# Side-chain swaps in a nanobody against a lipoyl-binding domain protein

The surface this nanobody covers is made mostly of β-strands, bordered by a few loops. It belongs to a lipoyl-binding domain-containing protein from unclassified Ignavibacteria. All structures here are computed, and the effect of each swap is inferred from the modelled interface rather than measured.

Target sequence: MNEVYVSINGKEKVVQFINGNKVLVEGKEFQFDLSKDNEYHYFLRLDKKTFNITKVAKDKNKIAILTKGNYFECIVRSKLEINAETILAHSEKSRHKEDVVSPMPGMVLKIQKKENEEIVIGESVLILEAMKMENEVTSPFSGLLKKIYVQENTPVEKGSKLFRIE

Starting nanobody: EVQLAESGGGLVEPGGSLRLSCAASGRTFIITRMGWGRQAPGKQRELVATITRGGITNYVDSVKGRFTISRDNAKNTVYLQMNSLKPEDTAVYYCNAALFIGIGLHRLSWGQGTQVTVSS

The two are predicted to dock like this:
Amino acid sequence: MNEVYVSINGKEKVVQFINGNKVLVEGKEFQFDLSKDNEYHYFLRLDKKTFNITKVAKDKNKIAILTKGNYFECIVRSKLEINAETILAHSEKSRHKEDVVSPMPGMVLKIQKKENEEIVIGESVLILEAMKMENEVTSPFSGLLKKIYVQENTPVEKGSKLFRIE
Amino acid sequence: EVQLAESGGGLVEPGGSLRLSCAASGRTFIITRMGWGRQAPGKQRELVATITRGGITNYVDSVKGRFTISRDNAKNTVYLQMNSLKPEDTAVYYCNAALFIGIGLHRLSWGQGTQVTVSS
Repeated sequence: MNEVYVSINGKEKVVQFINGNKVLVEGKEFQFDLSKDNEYHYFLRLDKKTFNITKVAKDKNKIAILTKGNYFECIVRSKLEINAETILAHSEKSRHKEDVVSPMPGMVLKIQKKENEEIVIGESVLILEAMKMENEVTSPFSGLLKKIYVQENTPVEKGSKLFRIE
Repeated sequence: EVQLAESGGGLVEPGGSLRLSCAASGRTFIITRMGWGRQAPGKQRELVATITRGGITNYVDSVKGRFTISRDNAKNTVYLQMNSLKPEDTAVYYCNAALFIGIGLHRLSWGQGTQVTVSS
């Protein structure tokens, strides 16, 4: 099974690997060559085009990359994982429901979104002052901003619930 | 570290134009969004215009149609073209960058500011 499913900005792409140096992306075939310069930098040749790719972050099946000045947050799944999620969604009436917690102690300076607003992955929800710096807390998922647990000008600790995306 | 250097401020008459520039240097590959904020005397700093690395722009209503943000990815520089300037646009303008430091977390970095004065 050589298929993977990549979600980018809520849109799914099917990628299938063929013979170690070819890929099929949404039915279109490309010849590829991927070189790893180090843990963070990759050089991709895709047919006659080249890309310098920086892996900015990886957490389980999620990956963030930069290439040609563009930032992408991707979710990579196997066909089995996609099928399991589809079954669970129909059975549980589930959108993914998750509380976003503070990654560090700080002060909530500004809340930039309202409850029941639709949020796209990567979108800033609130500003947290930590270590005398302003930090945007962005949503790790697309969905509905169902609950905001905090108020402006209040302190939080690492792990404090900030908001919920459904 | 990312350093931001603004330029292009000055004194201009109402109806005039100015172009602000902000060059980013250092670890620029973690910059996901750049933009401009401004702080008028006695007021809080407000975000005026932003542009993502992919070119998506956003503006505060008071400058829509008059200000245009653009970027040069090769130079890691953003520009704010300010046309039809009004006395109420008088402020210190700050370059802003959102720096990716983890999934769900961007650090905001601000420049030192450049004065824009609109007066007759």

Numbering is sequential along each chain, not by an antibody scheme. Target residues are always identified as such; all others are the binder's.

In the starting model, CDR3 residues 104 to 108 run along a target strand, hydrogen-bonding backbone to backbone with target Glu134, Glu136 and Thr138. Nearby, Phe29, Thr32 and Phe100 cover a largely hydrophobic patch around target Val56, Leu66 and Tyr71. Each variant is compared with the parent sequence, the best design up to that point.

## Variant 1: His106 to Arg

Swapping His106 to Arg in CDR3 is predicted to tighten binding. Both residues bond through their backbone to target Glu136 and rest against target Thr138. Elsewhere, Ile30 gains contact with target Leu66, while Arg53 stops resting on target Gly69. A positive charge may suit this glutamate-rich surface, although no new salt bridge appears. Arg106 is carried forward.

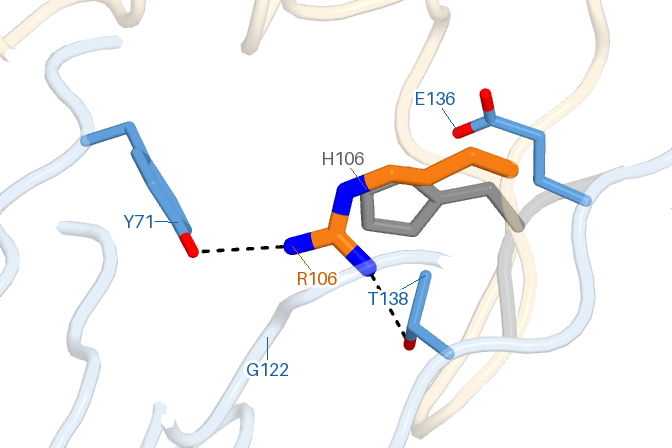
His106 to Arg, with the old side chain gray, the new one orange, and target Tyr71, Gly122, Glu136 and Thr138 blue. Only one of the repeated predictions is pictured each time, with dashes for its possible hydrogen bonds; the text goes by what most predictions agree on, which may be fewer bonds.

## Variant 2: Arg33 to Val

With Arg33 to Val in CDR1, predicted affinity trails that of the parent sequence. Arginine forms a salt bridge with target Glu136, whereas short, uncharged valine makes no lasting contact. The binder moves, bringing Arg106 against that glutamate and taking Ile30 off target Leu66. The lost charge pair is the likely cost, and Arg33 stays.

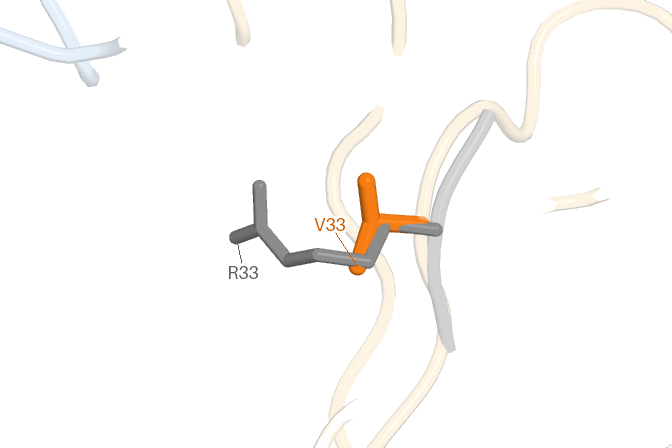
Arg33 to Val, with the old binder overlaid on the new pose and no target residue near enough to draw.

## Variant 3: Ile30 to Leu, Gly104 to Asp

Together, Ile30 to Leu and Gly104 to Asp bring a predicted decrease in binding. In the parent sequence, Ile30 touches target Leu66 and Gly69, and the Gly104 backbone bonds to target Thr138. The variant cannot be placed reliably, so its contacts are unknown. A side chain at 104 might crowd the strand pairing, but the swaps cannot be separated. Neither is kept.

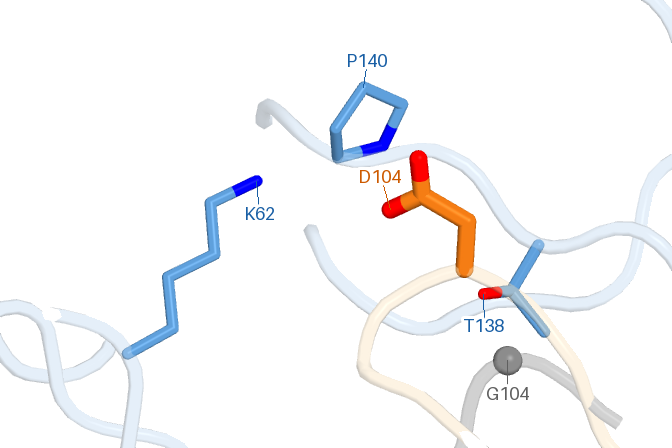
Gly104 to Asp, beside target Lys62, Thr138 and Pro140.

## Variant 4: Arg33 to Lys, Phe100 to Trp, Gly104 to Arg

The variant combining Arg33 to Lys, Phe100 to Trp and Gly104 to Arg is predicted to bind far less favorably than the parent sequence. The original residues engage target Glu136, Val56 and Thr138, respectively, and their replacements have no dependable modelled position. Glycine has now been replaced by either charge with similar results, hinting at a lack of room, though bulky tryptophan could also interfere. All three swaps are dropped.

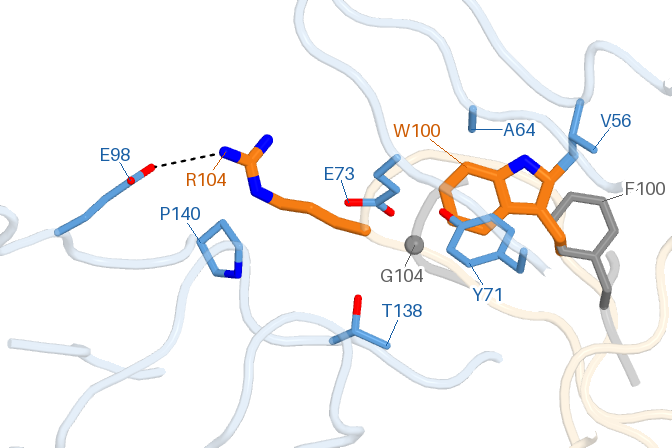
Gly104 to Arg and Phe100 to Trp, with target Val56, Ala64, Tyr71, Glu73, Glu98, Thr138 and Pro140.

## Variant 5: Thr32 to Val, Arg53 to His

Pairing Thr32 to Val with Arg53 to His probably tightens binding, according to the model. Valine keeps threonine's contact with target Tyr71, with a methyl group in place of the hydroxyl. In CDR2, Arg53 simply leans on that tyrosine, whereas histidine fits against target Gly69, Asn70 and Tyr71 and hydrogen-bonds to their backbone. Arg106 also gains a salt bridge with target Glu73. Either swap could be responsible, and both are carried forward.

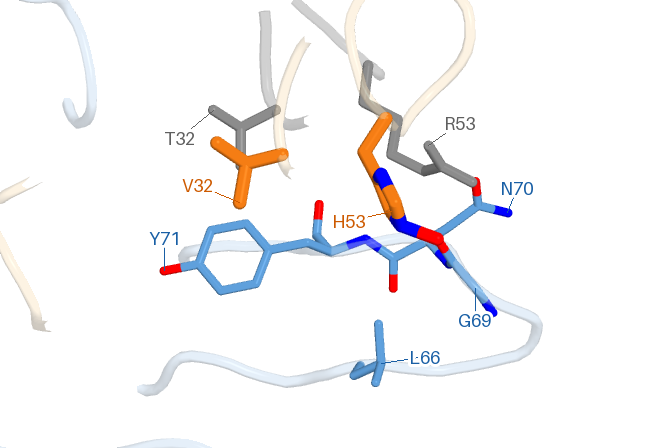
Arg53 to His and Thr32 to Val, near target Leu66, Gly69, Asn70 and Tyr71.

## Variant 6: Val32 to Ile, Gly102 to Met

The computed affinity conferred by Val32 to Ile and Gly102 to Met exceeds that of the parent sequence. Isoleucine offers target Tyr71 a larger nonpolar surface, and methionine grazes target Pro103 where glycine had no stable partner. Ile103 gains contact with target Ala64 and Arg106 bonds to the backbone of target Gly122, although His53 loses its bond to target Gly69. Added hydrophobic contact is a plausible explanation, and both swaps are kept.

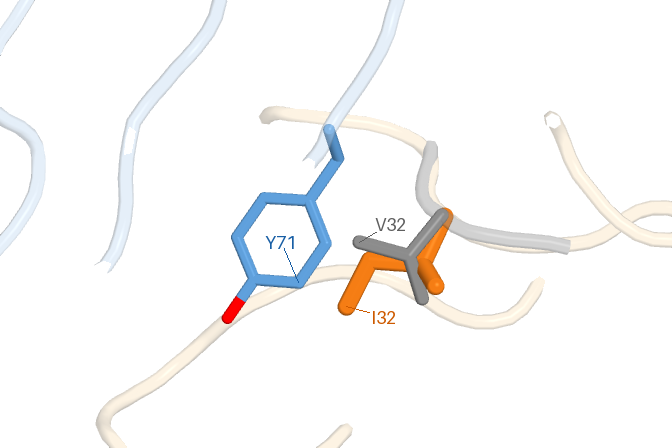
Val32 to Ile, against target Tyr71.

## Variant 7: Arg33 to Leu

For Arg33 to Leu, the predicted change in binding is a decrease. Like valine, leucine loses the salt bridge to target Glu136 and finds no other partner. Arg106 now pairs with that glutamate, apparently without making up the loss. The two single swaps suggest that position 33 needs reach and positive charge, so Arg33 remains.

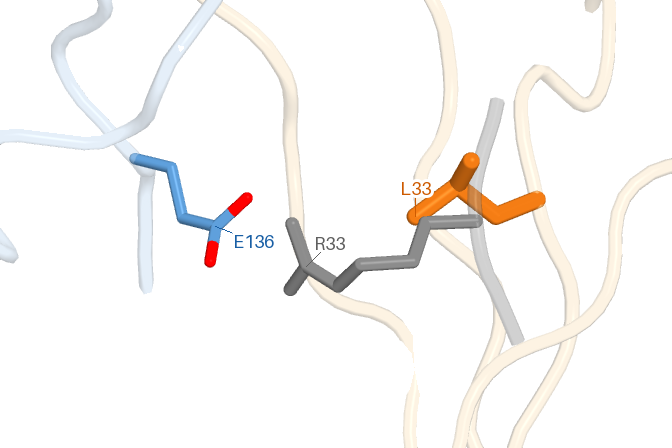
Arg33 to Leu, near target Glu136.

## Variant 8: Phe100 to Val

In simulations, the Phe100 to Val variant is predicted to bind about as favorably as the parent sequence. Valine retains contact with target Val56 and Tyr71 but no longer reaches target Ala57, while Ile103 picks up target Lys58 and Ile63. An aromatic ring thus seems dispensable here. With no clear gain, the parent sequence is unchanged.

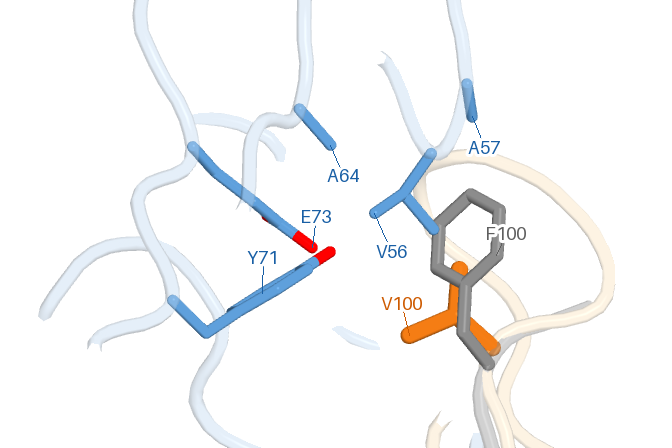
Phe100 to Val, among target Val56, Ala57, Ala64, Tyr71 and Glu73.

## Variant 9: Arg106 to Ser

Arg106 to Ser is predicted to loosen binding. Serine preserves the backbone bond to target Glu136 but loses arginine's contacts with target Gly122 and Thr138. The binder repositions, with Ile32 and Phe100 leaving target Tyr71 and Ile103 leaving target Ala64. The long side chain may therefore help seat the wider interface, and it is retained.

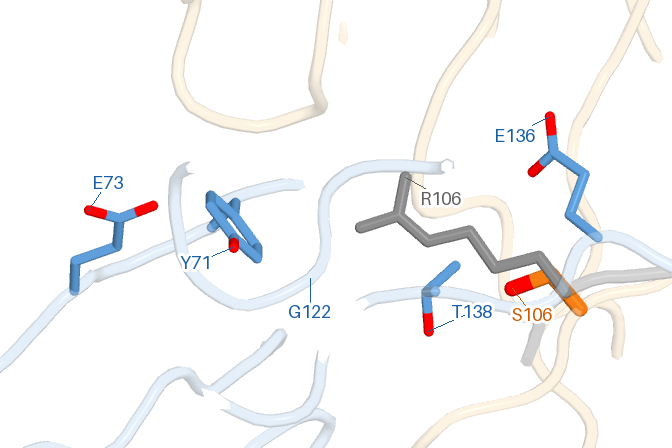
Arg106 to Ser, with target Tyr71, Glu73, Gly122, Glu136 and Thr138.

## Variant 10: Met102 to Leu, Arg106 to Tyr

With Met102 to Leu and Arg106 to Tyr, computed affinity falls far below that of the parent sequence. Leucine gives up the light contact with target Pro103. Tyrosine keeps the contacts with target Glu136 and Thr138 and trades a hydrogen bond to target Gly122 for one to target Glu73. These modest changes do not explain so large a drop, though the lost positive charge may matter. Both swaps are discarded.

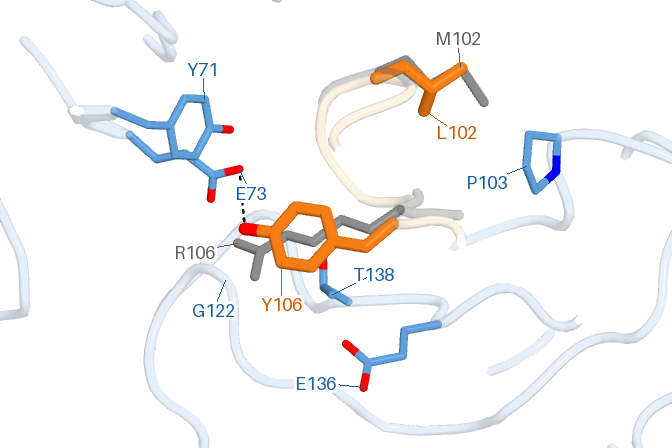
Arg106 to Tyr and Met102 to Leu, with target Tyr71, Glu73, Pro103, Gly122, Glu136 and Thr138.

## Variant 11: Ile103 to Val, Leu108 to Phe

Ile103 to Val together with Leu108 to Phe gives a large predicted decrease in binding. In the parent sequence, Ile103 nestles against target Ala57, Lys62 and Ala64, while Leu108 lies on target Glu134 and Glu136 and joins the strand pairing. The variant's placement is too uncertain to interpret. Valine might underfill one site, or phenylalanine crowd the other. Neither is adopted.

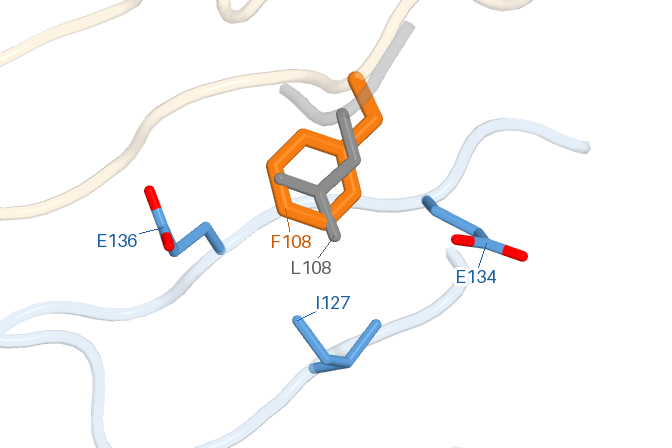
Leu108 to Phe, beside target Ile127, Glu134 and Glu136.

## Variant 12: Ile30 to Thr, Arg33 to Lys, Arg106 to Tyr

The variant carrying Ile30 to Thr, Arg33 to Lys and Arg106 to Tyr is expected from the model to bind less favorably than the parent sequence. Threonine leaves isoleucine's partner, target Val56, and only brushes target Leu66. Lysine preserves the salt bridge to target Glu136, and tyrosine keeps arginine's contacts while adding a bond to target Glu73. Ile103, however, loses target Ala57 and Ala64. No single swap can be blamed, and none is kept.

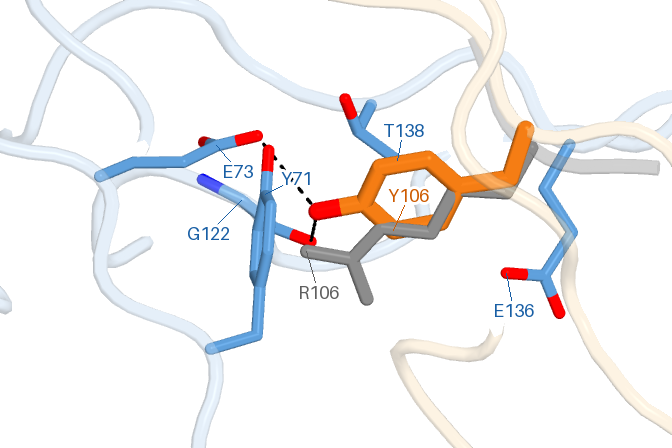
Arg106 to Tyr, with target Tyr71, Glu73, Gly122, Glu136 and Thr138.

## Variant 13: Arg107 to His, Leu108 to Ile

Arg107 to His with Leu108 to Ile probably loosens binding, by the model's estimate. Histidine stays against target Met133 and adds a bond to the backbone of target Glu134, while isoleucine reproduces leucine's contacts. Neighboring Leu105 loses target Val137. A subtly poorer fit along the strand, or the reduced charge, may be responsible. The parent sequence stands.

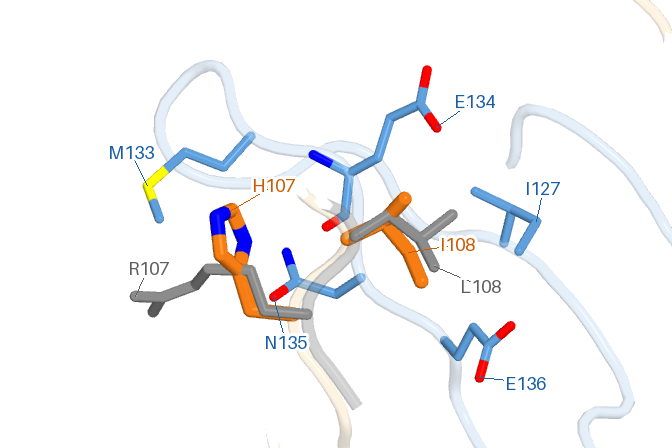
Leu108 to Ile and Arg107 to His, with target Ile127, Met133, Glu134, Asn135 and Glu136.

## Variant 14: Ile30 to Ser, Asn58 to Lys, Phe100 to Val

Ile30 to Ser, Asn58 to Lys and Phe100 to Val together confer a predicted affinity above that of the parent sequence. Serine only skims target Val56, where isoleucine made fuller contact, and neither residue at CDR2 position 58 engages the target consistently. Valine again holds target Val56 and Tyr71. Phe29 now settles against target Tyr40, Thr54 and Val56, perhaps because smaller neighbors give it room. Since Val100 alone made little difference, the gain probably involves the other swaps. All three are carried forward.

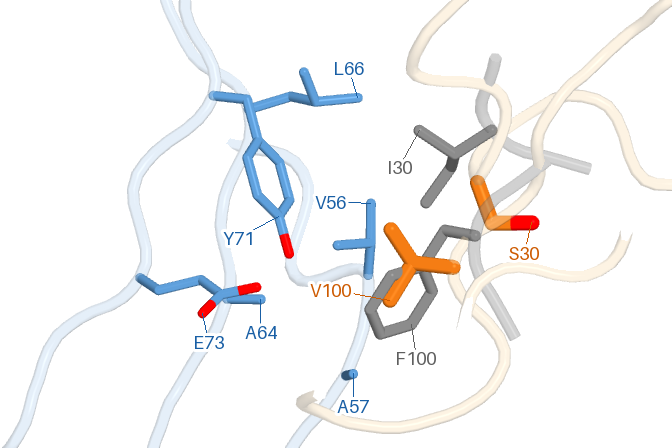
Phe100 to Val and Ile30 to Ser, with target Val56, Ala57, Ala64, Leu66, Tyr71 and Glu73.

## Variant 15: Val100 to Phe, Arg106 to Tyr

For Val100 to Phe plus Arg106 to Tyr, the computed change in binding is a large decrease. Phenylalanine extends to target Ala57 and Ala64, and tyrosine adds contacts with target Tyr71 and Gly122, but Phe29 loses target Tyr40, Thr54 and Val56. More contact at the swapped positions does not guarantee a better interface. Tyr106 has accompanied a decline each time, making it a suspect, though it is never tested alone. Both swaps are dropped.

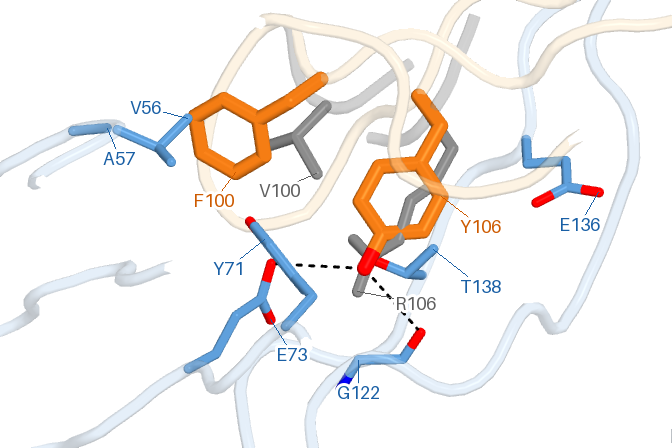
Arg106 to Tyr and Val100 to Phe, with target Val56, Ala57, Tyr71, Glu73, Gly122, Glu136 and Thr138.

## Variant 16: Phe29 to Leu, Arg106 to His

In simulations, the variant with Phe29 to Leu and Arg106 to His is predicted to bind less favorably than the parent sequence. Leucine touches target His41 instead of the Tyr40, Thr54 and Val56 patch that the ring covers. Histidine keeps the contacts with target Glu136 and Thr138 but reverses the favorable swap of variant 1. Both may contribute, and neither is retained.

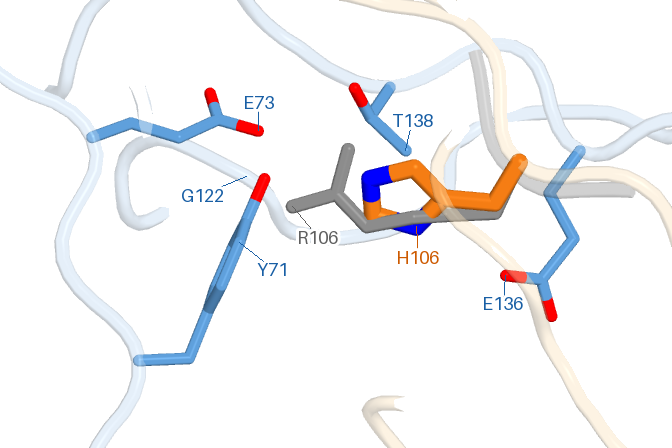
Arg106 to His, with target Tyr71, Glu73, Gly122, Glu136 and Thr138.

## Variant 17: Arg106 to Ile, Arg107 to Met, Leu108 to Ser

Arg106 to Ile, Arg107 to Met and Leu108 to Ser are together predicted to loosen binding greatly. The backbone pairing survives, and isoleucine rests on target Glu136 and Thr138. Methionine touches target Met133 and Asn135 without arginine's hydrogen bond to the latter. Serine adds a bond to target Glu134 but loses leucine's contact with target Glu136. Removing two positive charges beside an acidic strand is a plausible cause, and the swaps are discarded.

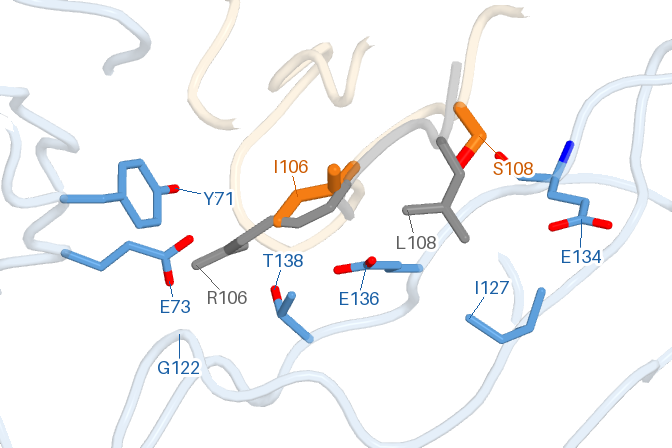
Arg106 to Ile and Leu108 to Ser, with target Tyr71, Glu73, Gly122, Ile127, Glu134, Glu136 and Thr138.

## The resulting design

Variant 14 is the best overall, differing from the start by Ser30, Ile32, His53, Lys58, Val100, Met102 and Arg106. It is predicted to bind far better than the starting nanobody, with moderate confidence in the modelled interface.

Final nanobody: EVQLAESGGGLVEPGGSLRLSCAASGRTFSIIRMGWGRQAPGKQRELVATITHGGITKYVDSVKGRFTISRDNAKNTVYLQMNSLKPEDTAVYYCNAALVIMIGLRRLSWGQGTQVTVSS

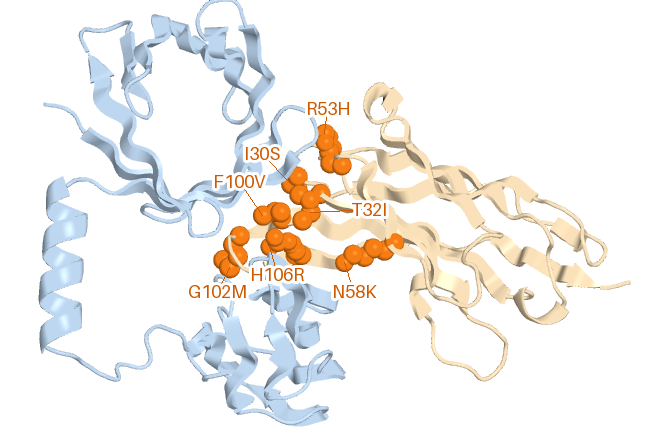
The whole final complex, with the target pale blue, the binder pale orange and the side chains that differ from the start as orange spheres.

## What this target wants from a binder

The predictions favor a CDR3 that pairs with the target strand from Glu134 to Thr138, using Gly104, Arg106 and Leu108 for backbone bonds, with Leu105 against target Pro103 and Val137. They also favor long, positive side chains near this acidic strand. Single swaps support Arg33, which pairs with target Glu136, and Arg106; the case for Arg107 rests on combined swaps.

On the neighboring patch, the models favor nonpolar contact: Phe29 over target Tyr40, Thr54 and Val56, Ile32 on target Tyr71, and Ile103 against target Ala64. Valine suffices at position 100, and a small residue at 30 may leave room for Phe29. His53 beside target Leu66 and Met102 on target Pro103 each arrive as part of a favorable pair.

The predictions argue against aliphatic residues at 33 and against serine or histidine at 106. Less directly, they disfavor tyrosine at 106, charged side chains at 104 and replacement of Leu108, all of which are tested only alongside other swaps.